# Designing a minibinder for a cyanobacterial PIN domain protein

The target is a PIN domain-containing protein from Cyanobacteriota.

Target sequence: MTATSKTYFLDSNIWLYALLKNRQPTPEDFHKAQVSNDLIDAPGVVISIQVVNEVCVNLTKKARFNESQVQSLIQDFYNGCRVIASDQALLTLASETRDRYSLSFWDGLIVAAALTANVATLYSEDMQNNLRVFDQLTITNPFL

Starting binder: MKEKFTKKEIKFVVRMLKKFEKFEKEVEKEGKEPSGSMGYRMLGLYSDERFLALKDFYEKENQ

Structure prediction before any mutation:
């Protein structure tokens, strides 16, 4: 029996730093693009339907994606990542997590998906760096 | 002052250029425009001034 590859959850902003054209990039923008592209290319990427939706909405608004482009991106996500589906158990876990850790509504859903996937790390820019959730999941800002 | 590029940055740029070259060959073979995540990652990095400077540096070192 071989050890399984480590898996980790990528929040939406990581995808956006890799996918969106930056008209006036700074050195910090390059750093974020570099880190994000490396995380996307490593094996074991996990996301959720919410991350897919958030990335698609942003690309529609900011990069003027048409629906053919959105469909192609959805296919790429499902071909390259494990995509966590939503169900009642996940929604309930998100509510419990928001209550205990004072997370926003949408952040709670992301954290609940990462917990459901049983990953050790959720990579996110916008949540509290180094927050331990249920002694199971660590939220990490990969750009620090 | 000379530009300072780290080994990590150079490795990253080389890795991405190889991915983009492979992607471009696949797109040309199929007669399509670049699309999907790789297409947009390529467009983003080719718009980044630091990425392009690293690319130029690497190509000069490997003439």
């Amino acid at each position: 029996m071989t050890a399984t590859s480590k898996t980790y959850f990528l929040d939406s902003n990581i995808w956006l730093y890799a996918l969106l054209k930056n008209r006036q990039p700074t050195p910090e923008d390059f750093h974020k693009a570099q880190v994000s592209n490396d995380l996307i290319d490593a094996p074991g990427v996990v996301i959720s339907i919410q991350v897919v939706n958030e990335v698609c909405v942003n690309l529609t608004k900011k990069a003027r994606f048409n629906e053919s482009q959105v469909q192609s991106l959805i296919q790429d996500f499902y071909n390259g990542c494990r995509v966590i589906a939503s169900d009642q158990a996940l929604l309930t876990l998100a509510s419990e997590t928001r209550d205990r850790y004072s997370l926003s509504f949408w952040d709670g859903l992301i954290v609940a998906a990462a917990l459901t996937a049983n990953v050790a790390t959720l990579y996110s820019e916008d949540m509290q760096n180094n927050l331990r959730v249920f002694d199971q999941l660590t939220i990490t800002n990969p750009f620090l | 002052m000379k530009e300072k590029f780290t080994k990590k940055e150079i490795k990253f740029v080389v890795r991405m250029l190889k991915k983009f070259e492979k992607f471009e060959k696949e797109v040309e073979k199929e007669g399509k425009e670049p699309s999907g995540s790789m297409g947009y990652r390529m467009l983003g990095l080719y718009s980044d001034e630091r990425f392009l400077a690293l690319k130029d540096f690497y190509e000069k070192e490997n003439q």

However plausible they look, all structures and binding effects here are computed, not measured.

## 1. What do serine 35 to aspartate and aspartate 48 to glutamate do to the binder?

This variant ranks far worse than the start, which remains our reference. Originally, loop residue Ser35 grazes target Ser72, while Asp48 rests on target Pro25 and Phe30. The variant cannot be placed reliably, so contacts offer no explanation.

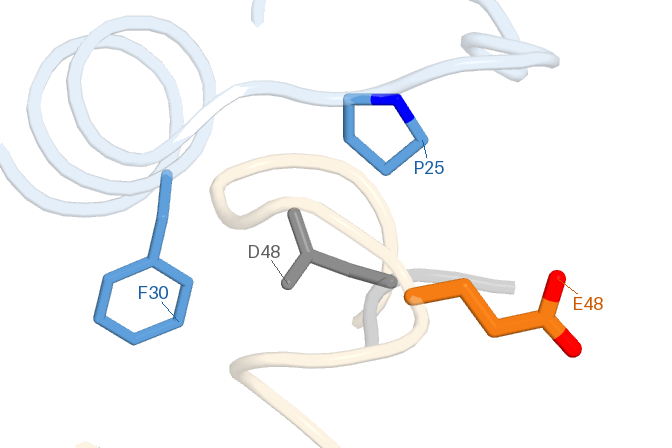
Aspartate 48 to glutamate, overlaid on the earlier pose, with the old side chain gray, the new one orange and target Pro25 and Phe30 blue. Each close-up shows one of several predicted models, with close polar atoms joined by dashes; the discussion ignores those that don't recur across predictions.

## 2. What about serine 37 to leucine with aspartate 48 to asparagine?

The pair is expected to enhance affinity greatly, and both mutations enter the reference. On helix 2, Leu37 gives up serine's side-chain hydrogen bond to target Asp76 but keeps the backbone one, and nestles against target Trp15, Leu19, Leu73 and Phe77. Asn48 makes only glancing contacts. Covering that hydrophobic patch is the likely benefit, though this variant cannot separate the mutations.

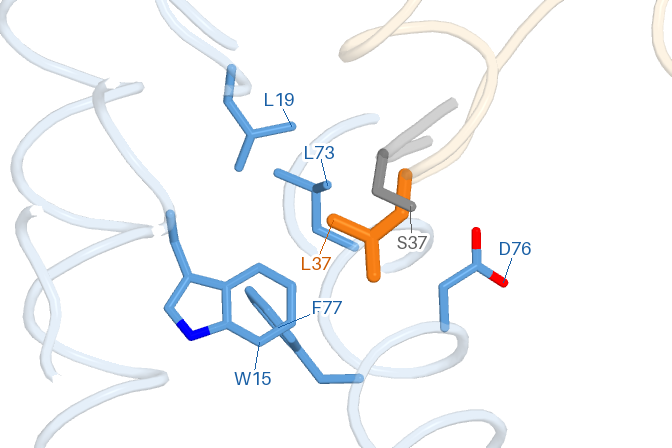
Serine 37 to leucine, with target Trp15, Leu19, Leu73, Asp76 and Phe77.

## 3. How do lysine 8 to asparagine and leucine 37 to histidine fare?

The modelled interaction gets much weaker. Binder position 8 skims target Gln34 either way. His37 still reaches target Trp15 and Leu19 but loses Leu73, Asp76 and Phe77, suggesting that a polar ring fits this patch poorly.

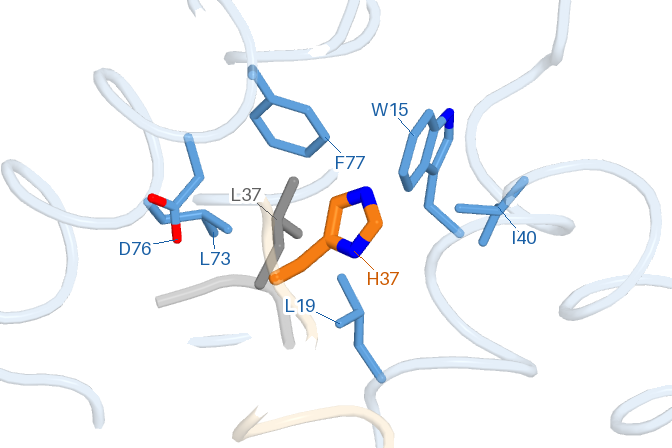
Leucine 37 to histidine, with target Trp15, Leu19, Leu73 and Phe77.

## 4. What follows from tyrosine 40 to glutamine and glutamate 49 to proline?

This is a better predicted binder and becomes the reference. On helix 2, Tyr40 lies against target Phe65 and hydrogen-bonds to Gln69. Gln40 bonds instead to the backbone of target Leu19 and touches Leu19, Leu59 and Phe65, so its slimmer amide may fit more snugly. On helix 3, position 49 meets target Pro25 before and after.

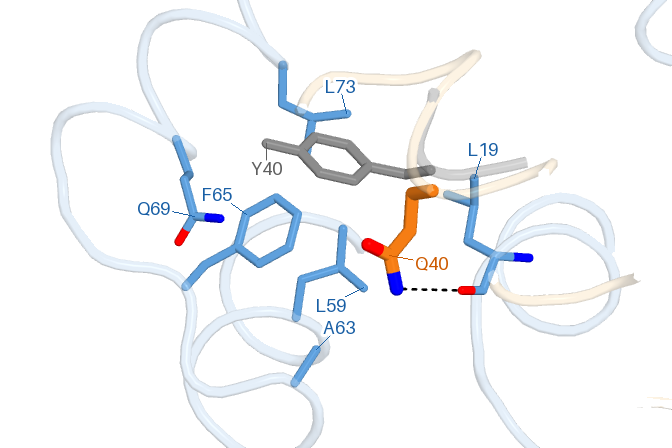
Tyrosine 40 to glutamine, with target Leu19, Leu59, Phe65 and Gln69.

## 5. What happens with leucine 37 to isoleucine and arginine 41 to isoleucine?

The variant ranks far worse. Ile37, branched nearer its backbone, loses target Trp15 and Leu19. One helical turn along, Ile41 touches target Ala18 and Leu19 but cannot reproduce arginine's hydrogen bond to Asn37 or salt bridge to Asp41. Either loss could matter.

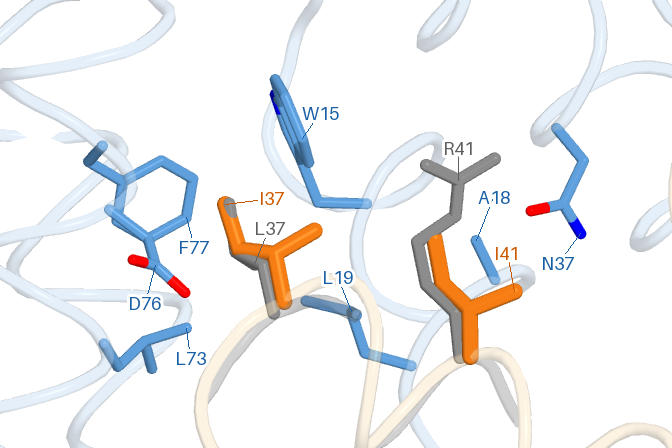
Leucine 37 and arginine 41 to isoleucine, with target Trp15, Leu19, Asn37 and Phe77.

## 6. How about glutamate 9 to lysine and leucine 37 to serine?

Together they are expected to reduce affinity sharply. Binder position 9 stays against target Phe30 despite the charge reversal. Ser37 holds only target Asp76, making the uncovered hydrophobic patch the likelier cause.

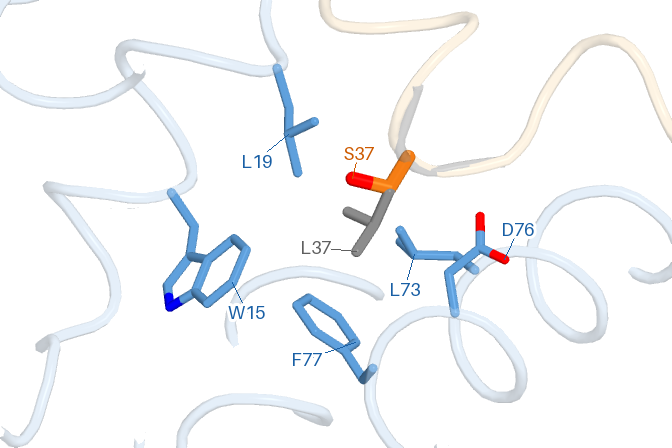
Leucine 37 to serine, with target Trp15, Leu19, Leu73, Asp76 and Phe77.

## 7. Where do lysine 19 to threonine and serine 35 to aspartate lead?

The ranking hardly moves, and the reference stays. Thr19 on helix 1 loses lysine's salt bridge to target Asp41, while Asp35 trades contact with target Gln69 for a brush with Ser72. That bridge appears dispensable, perhaps because binder Arg15 and Arg41 also pair with the same aspartate.

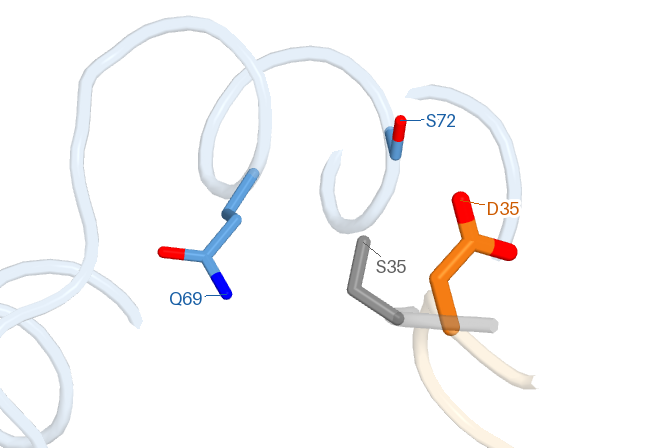
Serine 35 to aspartate, with target Gln69 and Ser72.

## 8. What do arginine 41 to leucine and serine 47 to glutamine do?

They give a much poorer predicted binder. Leu41 lies against target Ala18, Leu19 and Ile40, but the polar links to Asn37 and Asp41 disappear. Gln47 touches target Lys21 just as serine does. Greasy contact at binder position 41 seems a poor substitute for arginine's charge and hydrogen bonding.

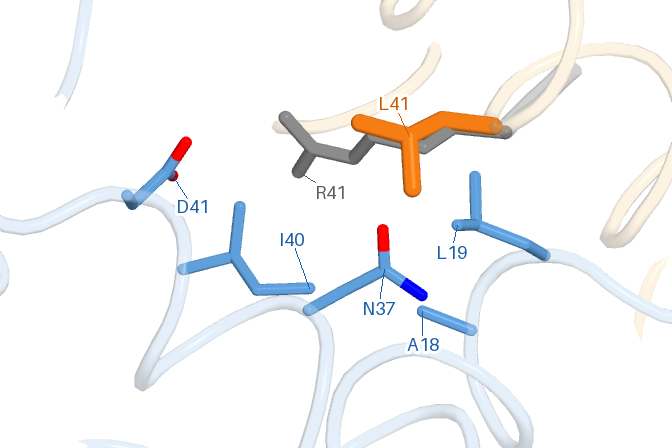
Arginine 41 to leucine, with target Ala18, Leu19, Asn37, Ile40 and Asp41.

## 9. What is the effect of phenylalanine 12 to proline?

The modelled interaction becomes far weaker. Phe12 spreads across target Phe30, Gln34 and Asn37, whereas proline scarcely reaches the surface. Proline may also distort helix 1, since binder Glu9 loses target Phe30 and binder Arg15 loses target Asp41.

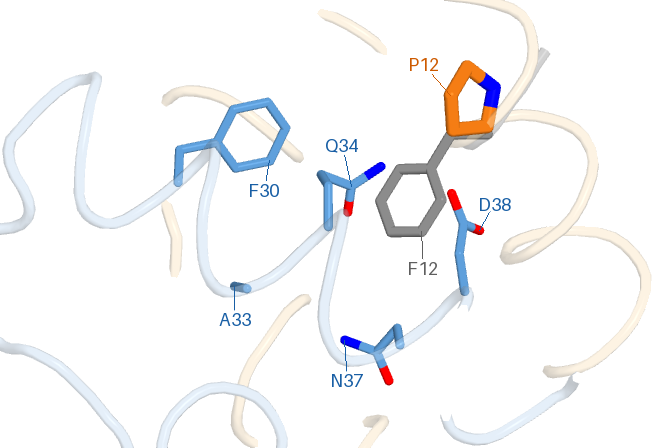
Phenylalanine 12 to proline, with target Phe30, Gln34, Asn37 and Asp38.

## 10. How does leucine 43 to glutamate fare?

Predicted affinity is about the same, so leucine stays. On helix 2, Glu43 turns a faint contact with target Lys21 into a salt bridge. The cost of drawing both charges away from water may offset their attraction.

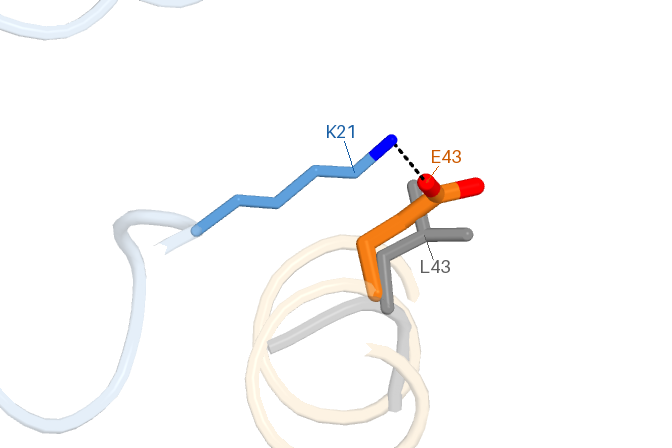
Leucine 43 to glutamate, with target Lys21.

## 11. What about asparagine 48 to aspartate?

This reversal ranks level with the reference, which keeps asparagine. Both loop side chains rest on target Phe30. The indifference points to Leu37 as the main source of the gain in variant 2.

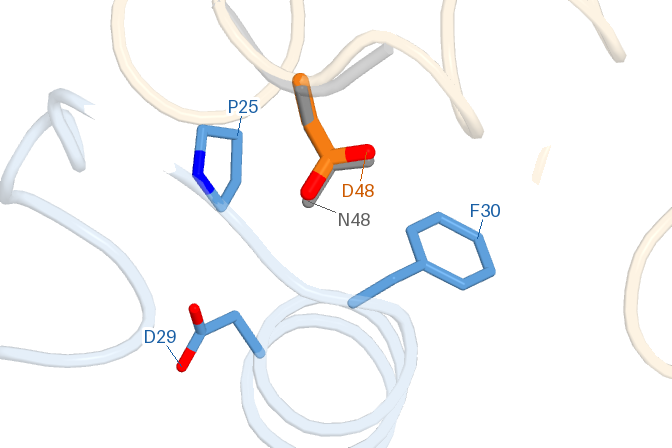
Asparagine 48 to aspartate, with target Pro25, Asp29 and Phe30.

## 12. What comes of phenylalanine 12 to glutamine and phenylalanine 51 to lysine?

This variant is expected to be a much weaker binder. In the reference, both rings meet target Phe30, from helices 1 and 3. Polar replacements plausibly break up that aromatic cluster, but there is no trustworthy model of the new contacts.

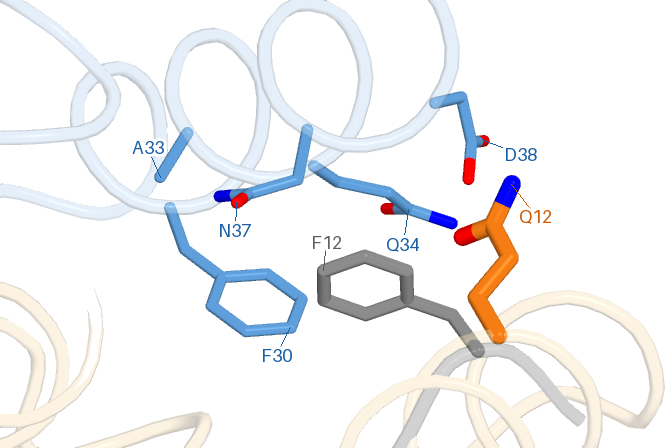
Phenylalanine 12 to glutamine, overlaid on the earlier pose, with target Phe30, Gln34 and Asn37.

## 13. What does glycine 44 to alanine change?

The modelled interaction gets stronger, and Ala44 joins the reference. Glycine only brushes target Ala18 and Leu20, while alanine settles against Leu19. Binder Pro49 also picks up target Arg23. The added methyl probably fills a small gap and may steady helix 2.

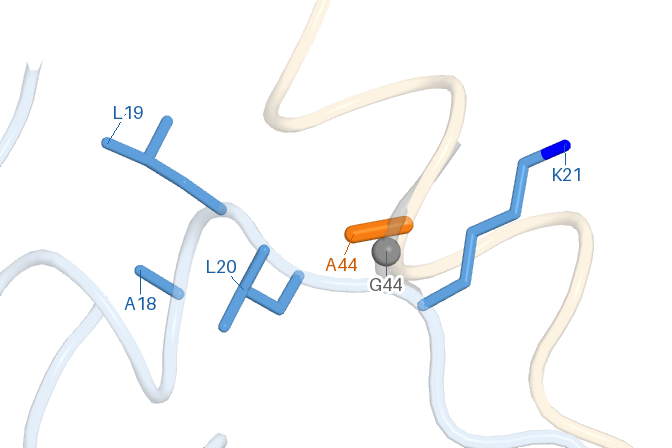
Glycine 44 to alanine, with target Ala18, Leu19, Leu20 and Lys21.

## 14. How about proline 49 to glutamate?

Predicted binding is essentially unchanged, and proline is retained. Glu49 keeps target Pro25 and lets go of Arg23. This suggests that Gln40 supplies most of the gain in variant 4.

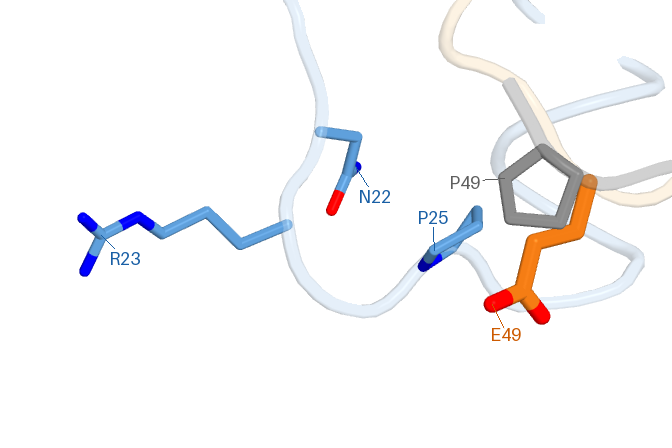
Proline 49 to glutamate, with target Asn22, Arg23 and Pro25.

## 15. What happens with arginine 41 to isoleucine and arginine 50 to phenylalanine?

The variant ranks far worse. On helix 3, Phe50 keeps target Phe30 and adds Pro25, Thr26 and Pro27. Ile41, however, exchanges target Asn37, Ile40 and Asp41 for Leu19. Every variant lacking Arg41 falls steeply, which implicates the arginine, although each carries a second mutation.

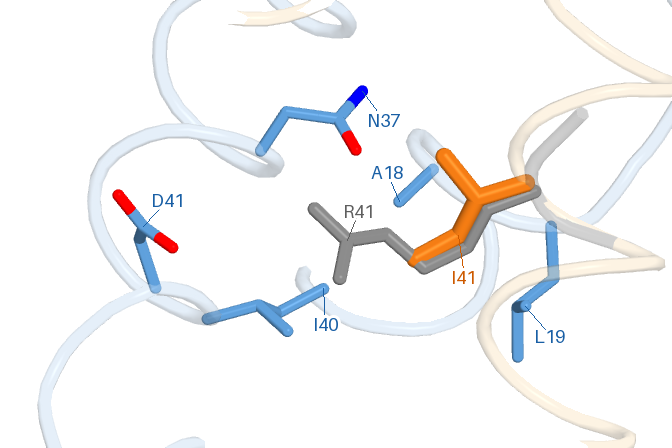
Arginine 41 to isoleucine, with target Leu19, Asn37, Ile40 and Asp41.

## 16. Where do phenylalanine 12 to leucine and arginine 15 to asparagine lead?

The pair is expected to reduce affinity. Leu12 keeps target Phe30 and Gln34 but misses Asn37. Short, neutral Asn15 forfeits the salt bridges to target Asp38 and Asp41, and binder Met16, Lys19 and Phe51 also lose interactions. Either mutation could loosen the hold of helix 1.

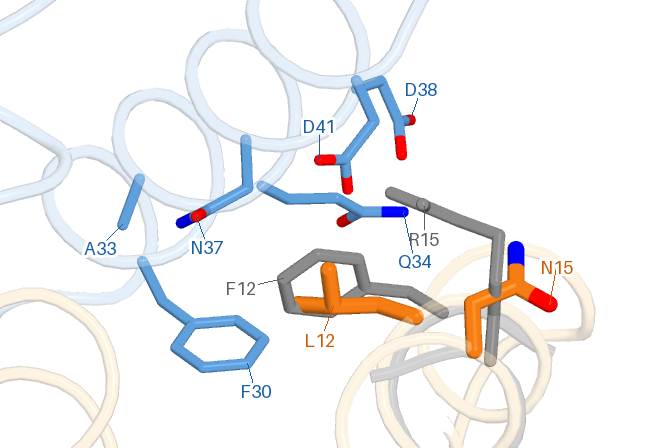
Phenylalanine 12 to leucine and arginine 15 to asparagine, with target Phe30, Gln34, Asn37, Asp38 and Asp41.

## 17. How do leucine 37 to serine and serine 47 to glutamine fare?

The result is a poorer predicted binder. Gln47 maintains contact with target Lys21, while Ser37 again keeps only target Asp76, and binder Ala44 loses target Leu19. Lost hydrophobic packing is the probable cause.

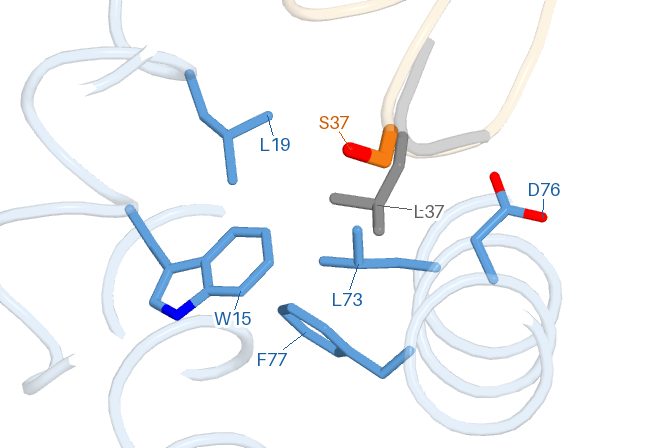
Leucine 37 to serine, with target Trp15, Leu19, Leu73, Asp76 and Phe77.

## What does this target want from a binder?

Variant 13 is the best overall and ranks far better than the start. It carries serine 37 to leucine, tyrosine 40 to glutamine, glycine 44 to alanine, aspartate 48 to asparagine and glutamate 49 to proline.

Final binder: MKEKFTKKEIKFVVRMLKKFEKFEKEVEKEGKEPSGLMGQRMLALYSNPRFLALKDFYEKENQ

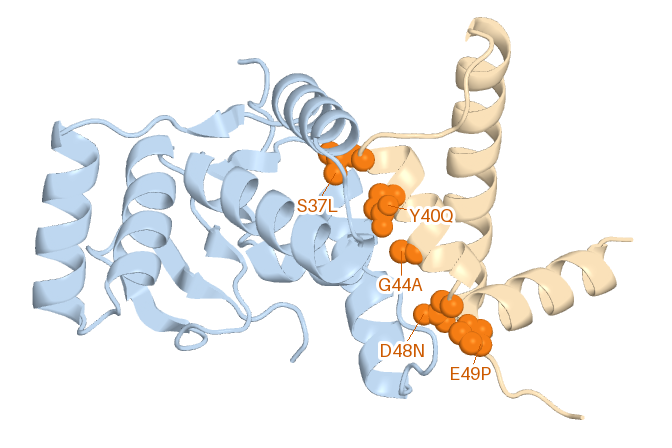
The final complex, with the target pale blue, the binder pale orange and side chains that differ from the start as orange spheres.

On binder helix 2, the predictions favor leucine at 37 for the target's patch of Trp15, Leu19, Leu73 and Phe77. They also favor glutamine at 40 to bond with the backbone of target Leu19, alanine at 44 to sit against that residue, and arginine at 41 to engage target Asn37 and Asp41.

On helices 1 and 3, they favor keeping aromatic Phe12 and Phe51 around target Phe30, and positively charged Arg15 beside target Asp38 and Asp41, though the evidence for Phe51 and Arg15 comes only from paired mutations. Binder positions 19, 43, 48 and 49 look more forgiving.

The predictions discourage polar residues at binder position 37, hydrophobic replacements for Arg41, proline at 12, and swapping the aromatic pair for polar side chains.